The surface our nanobody covers is made of a stretch of helix, several strands and their neighbouring loops, with hydrophobic side chains lying among charged ones. It belongs to a tRNA nuclease CdiA C-terminal domain-containing protein from Bacillota.

Here is the target: MTGSLEGLTAAEKTVINDLTTVGKNVEIIPKTTATKTPDFLVNGVKTELKSLENPNLNTAITRIQKGFKQGAEVVIIDARQAGLTAEQASQVLTRASGTYEGKLLPGKVEIWTVEGIIKG

And here is the starting nanobody: QVQLVESGGGMVQPGGSLRLSCAASGFTIFNYLMSWVRRAPGKGPEWVSYIDPFEDNTIYADSVKGRFTISRDNAKNTLYLQMNSLKPEDTALYYCARNRFLSPFDFNYWGQGTQVTVSS

Here is the predicted structure of the unmutated complex.
Amino acid sequence: MTGSLEGLTAAEKTVINDLTTVGKNVEIIPKTTATKTPDFLVNGVKTELKSLENPNLNTAITRIQKGFKQGAEVVIIDARQAGLTAEQASQVLTRASGTYEGKLLPGKVEIWTVEGIIKG
Amino acid sequence: QVQLVESGGGMVQPGGSLRLSCAASGFTIFNYLMSWVRRAPGKGPEWVSYIDPFEDNTIYADSVKGRFTISRDNAKNTLYLQMNSLKPEDTALYYCARNRFLSPFDFNYWGQGTQVTVSS
């Protein structure tokens, strides 16, 4: 992991710690005058890190869309605290992909649940 | 109910090969960090390898690197360990294990194990 944890949310720090624990290289690119949020590279891939506090499927879908609009190649939604089930996470992925042409997500999505990592 | 059932062990001469299988039920192995762990006679558990739930990245203990290959077949919900160039030191009870979420050395489920014996 390179870069500074200063200014990151507790939720962002938790996800970064988990990624580095399993051997992923995380680079934190600090905020600039042009951006209000830091950029993250996970093994060199631009990655958006979001957390979900409640099991609201529409909120998760909106965060996926925002992450891709901001140029992420991978969007991670940490839904472990929200209590989102694996089935609900699958529904999020299906509905989110349905909002794009060809019913295909523009990048990769990982929804982290207590039942495992659901990928789209 | 989560179950892991290992098979494919047996007796083999040094230099031989074996392929271990681990049939999983009650969860989808694609969503989890999955490991092989072995226990040699008179020794504690030794982690052998894992495969991650992201890009199927694989990590090996130094003692088996280049000789063993971890893989999975998501359609069959089955984890594999291909073991080549076997040595007497590889003699052990081999366990398939599901890692506690993204913890490389913390396991919350494993099977009964399958015995591998490498001797002349």

Every structure and every effect on binding you will meet comes from a prediction model, with no laboratory test behind it. Residues are numbered sequentially along each chain, not by an antibody scheme. Each round mutates the best binder so far, which we call the working design.

Once Y32→F and F54→Y are made, the binder is predicted to grip more tightly than the starting nanobody. In CDR1, F32 still lies against target E115 and G116, but loses tyrosine's hydrogen bond to the E115 backbone. In CDR2, Y54 gains a hydrogen bond to target E110 and leaves W112 and I117, while binder D52 loses its salt bridge to target K24. This round cannot apportion the credit, and both mutations go forward.

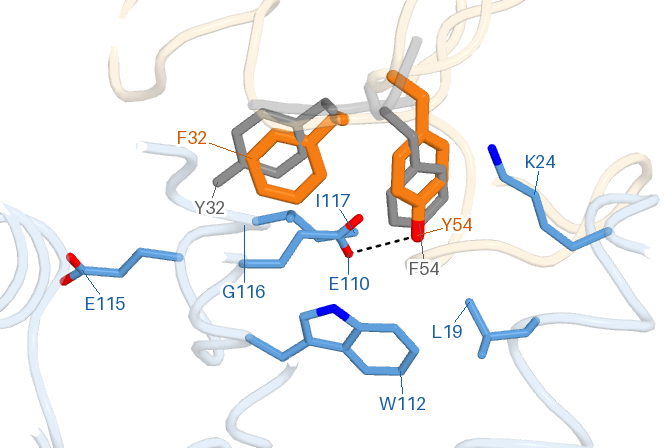
Y32→F and F54→Y, with old side chains gray, new ones orange and target residues, including E110, E115 and G116, blue. Dashes in these pictures mark polar contacts in a single prediction; the text follows the consensus of the predictions, so the two can differ.

If F30→S and P53→I are tested, the binder should come out behind the working design. Both original residues hydrogen-bond to target K119 through their backbones, and F30 also rests against it. The variant cannot be placed reliably, so lost ring packing or lost proline rigidity is only a guess.

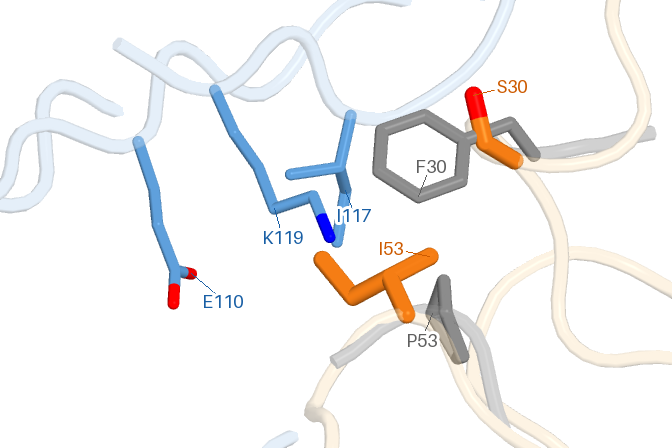
F30→S and P53→I beside target E110, I117 and K119.

Next we evaluate N31→Y with P53→F, and this binder is expected to bind far more weakly. Binder N31 pairs backbone to backbone with target I117, close to where P53 meets target K119. Two bulky rings may crowd that close approach, though no dependable structure confirms it.

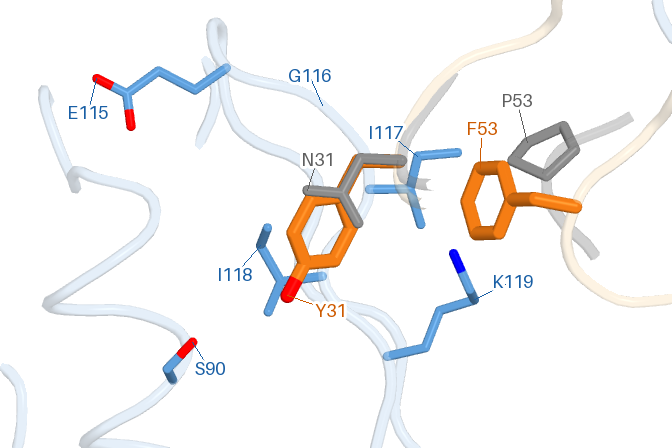
N31→Y and P53→F laid onto the earlier design's pose, near target G116, I117 and K119.

The binder with F32→V and L102→I is a much weaker predicted hit. Valine removes the ring lying on target E115 and G116. In CDR3, isoleucine reshapes a side chain that fits among target D18, V22, W112 and I117. Both newcomers branch close to the backbone, and either might fit poorly; their placement is uncertain.

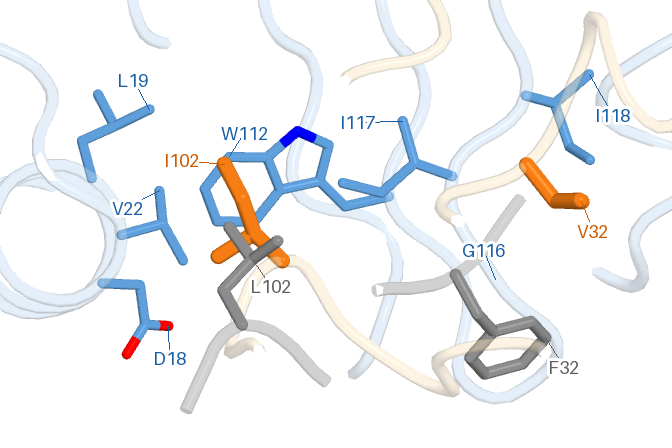
F32→V and L102→I with target D18, V22, W112 and G116.

When F32→Y alone is introduced, predicted binding declines sharply, so F32 stays. The only difference is a hydroxyl, and although it reaches the backbone of target E115 in the starting design, this variant has no convincing pose. The contacts don't explain why, but the result points to F32 as the source of the first round's gain.

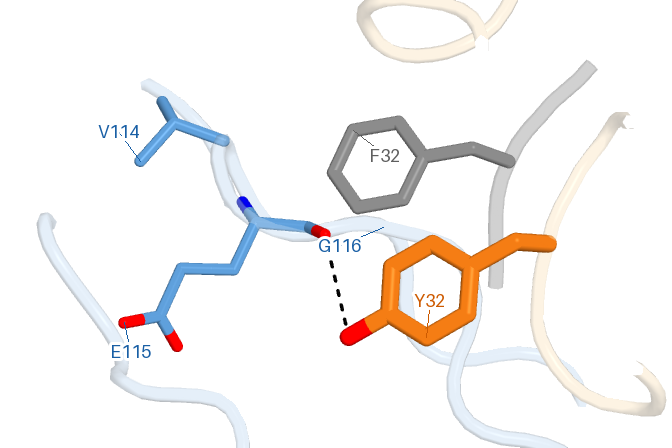
F32→Y next to target V114, E115 and G116.

Once N31→I and Y54→F are made, the modelled grip is far looser, with no clear binding geometry. Phenylalanine cannot keep Y54's hydrogen bond to target E110, and a branched isoleucine might disturb N31's backbone pairing with target I117. This pair alone cannot tell us which matters.

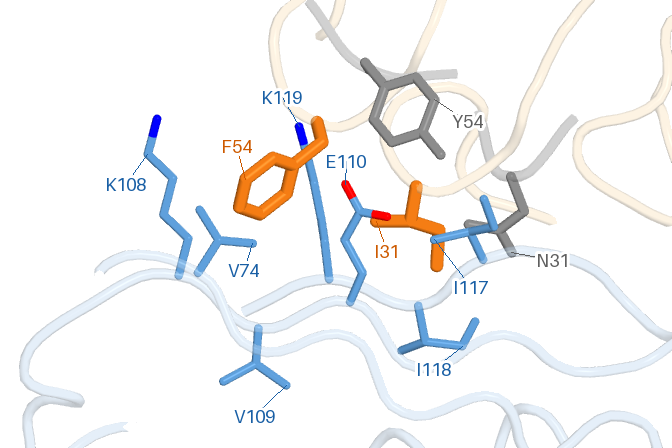
N31→I and Y54→F near target K108, E110, I117 and K119.

Put F30→Y and F101→V to the test, and they should finish well behind the working design. One adds a hydroxyl to the ring beside target K119; the other shrinks a CDR3 residue that spans target R80, W112 and I117. Valine may be too short for that job, but the model offers no trustworthy arrangement to check.

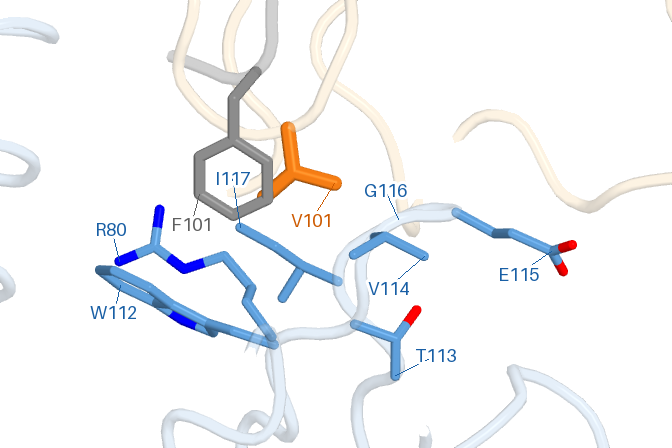
F101→V among target R80, W112 and I117.

Now we evaluate Y54→F by itself, and this binder is computed to bind more strongly. F54 gives up the hydrogen bond to target E110, stays against K24 and E110, and regains W112 and I117. Binder Y50 also picks up a hydrogen bond to the backbone of target V22. These gains seem to outweigh the lost bond, and F54 joins the working design. That makes N31→I the likely culprit in the earlier pair.

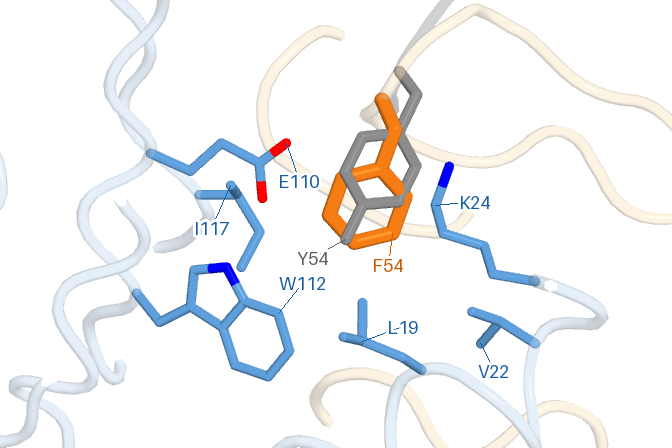
Y54→F with target V22, K24, E110, W112 and I117.

With P53→I and L102→H, we have a far weaker predicted hit. In the working design, P53 touches target I117 and L102 nestles against target D18, V22 and W112. A polar histidine may suit that largely greasy patch badly, and losing proline may loosen CDR2, but the variant's position is unresolved.

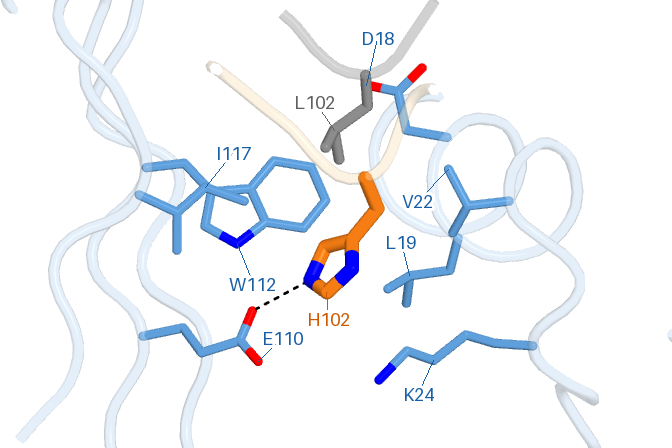
L102→H beside target D18, V22, W112 and I117.

When N31→G and F32→G enter the working design, computed binding falls steeply. These two binder residues cover the target from E115 through I118. Glycines strip away both side chains and make the loop more flexible, which could be why no settled pose emerges.

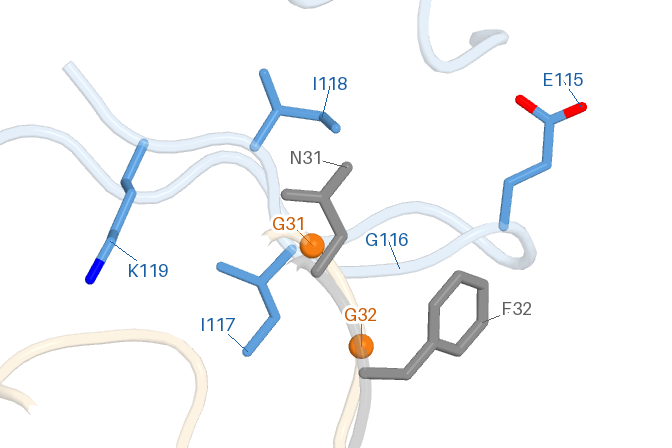
N31→G and F32→G along target E115 through K119.

Once E55→D and N57→T are made in CDR2, the binder is expected to hold on more tightly. E55 forms salt bridges with target K24 and K108, but sits near the like charge of target E110. The shorter D55 keeps only the K24 bridge and appears to escape that repulsion. Meanwhile T57 hydrogen-bonds to target K24, which N57 only grazes. Either could help, and we keep both.

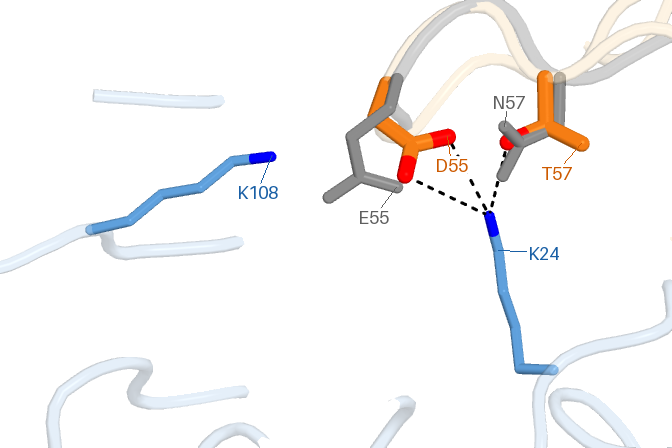
E55→D and N57→T with target K24 and K108.

If we try F101→D with L102→I, the result should trail the working design by a wide margin. At this point binder F101 leans on target R80, and L102 on target W112. You might picture aspartate pairing with that arginine, but no reliable pose supports the idea. Losing the ring, reshaping the leucine, or both could be responsible.

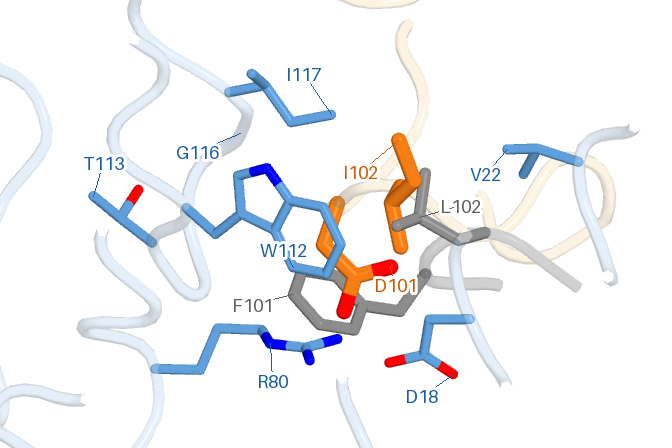
F101→D and L102→I near target V22, R80 and W112.

We evaluate L102→R alone, and this binder is predicted to bind much more weakly. A compact hydrophobic side chain on target W112 becomes long and charged. We cannot say where it ends up, but the acidic target residues nearby apparently do not make up for leucine's packing.

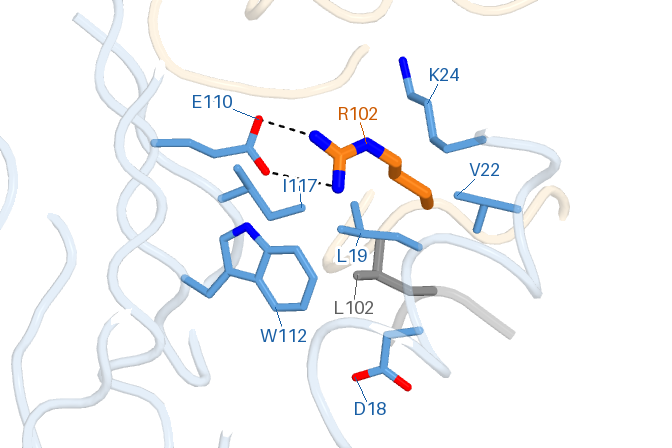
L102→R among target D18, V22, E110 and W112.

The binder with F54→Y and N108→S is a stronger predicted hit, and becomes the working design. The ring keeps target K24 and E110 but trades V22, W112 and I117 for L19, V42 and I76, and the residue's backbone hydrogen bond to target K108 goes. Binder L102 now reaches target I117. Binder position 108 makes no lasting contact before or after, though an indirect effect remains possible. Tyrosine ranks below phenylalanine in an earlier round, so perhaps its new neighbours, D55 and T57, allow a different fit.

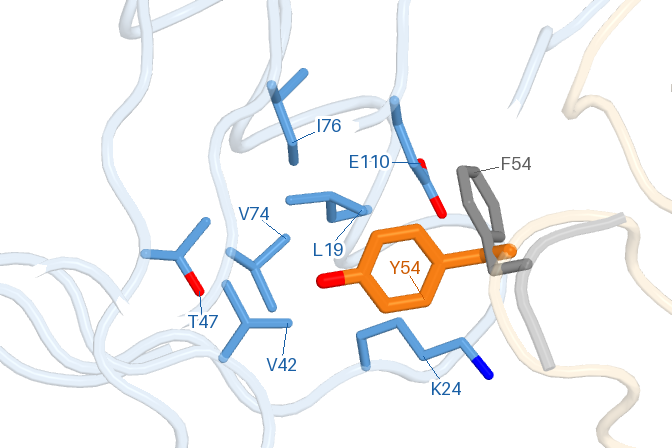
F54→Y with target L19, K24, V42, I76 and E110.

When T57→N is introduced, modelled binding drops a long way. The hydrogen bond to target K24 fades to a glancing touch, and binder Y54 loses target V42. This single mutation shows that threonine matters in this setting, plausibly by holding the lysine and steadying the nearby ring, so T57 stays.

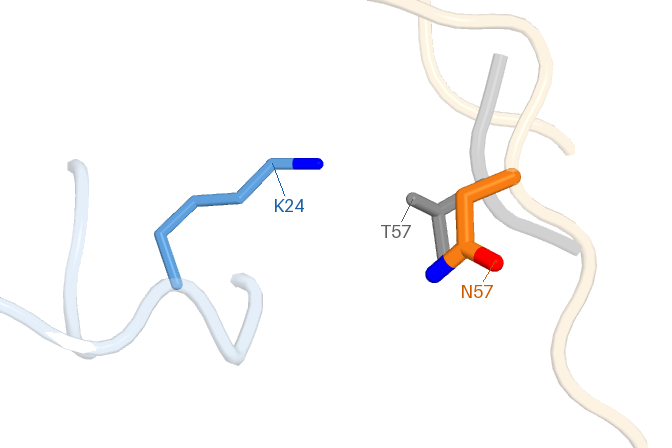
T57→N beside target K24.

Once F32→I and Y54→T are made, the predicted grip is much looser. Both rings disappear, one from target E115 and G116, the other from the patch around target L19, V42 and I76. Smaller branched residues probably cannot cover those surfaces, although the variant gives us no firm structure to inspect.

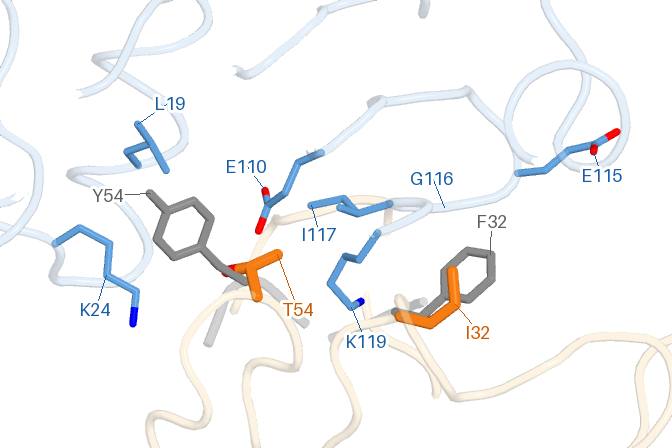
F32→I and Y54→T laid onto the earlier design's pose, near target L19, K24, E110 and E115.

The best of the series therefore carries Y32→F, F54→Y, E55→D, N57→T and N108→S. It is predicted to bind far better than the start, with moderate confidence in the modelled interface.

Its sequence is: QVQLVESGGGMVQPGGSLRLSCAASGFTIFNFLMSWVRRAPGKGPEWVSYIDPYDDTTIYADSVKGRFTISRDNAKNTLYLQMNSLKPEDTALYYCARNRFLSPFDFSYWGQGTQVTVSS

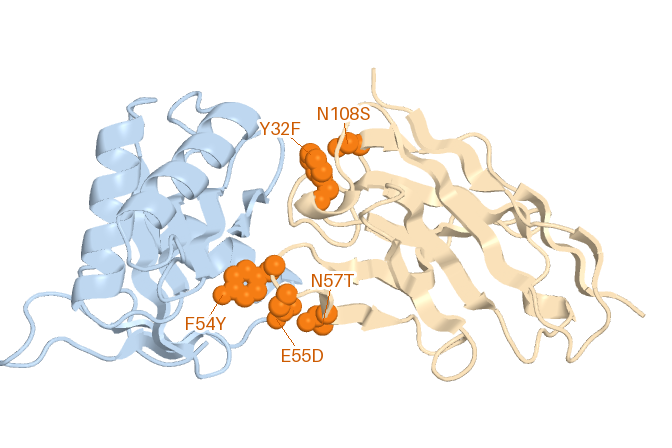
The whole final complex, with the target pale blue, the binder pale orange and side chains that differ from the start as orange spheres.

So what does this target want? Along target E115 to K119, the predictions favor a close-fitting CDR1: F30 against the lysine, N31 pairing backbones with target I117, and phenylalanine rather than tyrosine at binder position 32. Binder P53 meets the same stretch. Around target K24, they favor short polar partners, with salt bridges from binder D52 and D55 and a hydrogen bond from T57, the best supported of the three. Binder position 54 does best with an aromatic ring, and the choice of phenylalanine or tyrosine appears to depend on the rest of the design. In CDR3, they favor hydrophobic F101 and L102 over target W112 and I117.

The clearest things to avoid in the binder are a hydroxyl on ring 32, asparagine at 57 and arginine at 102. Shrinking the interface rings or replacing N31 or P53 also fares poorly in the predictions, though those mutations come only in pairs, so their individual costs remain uncertain.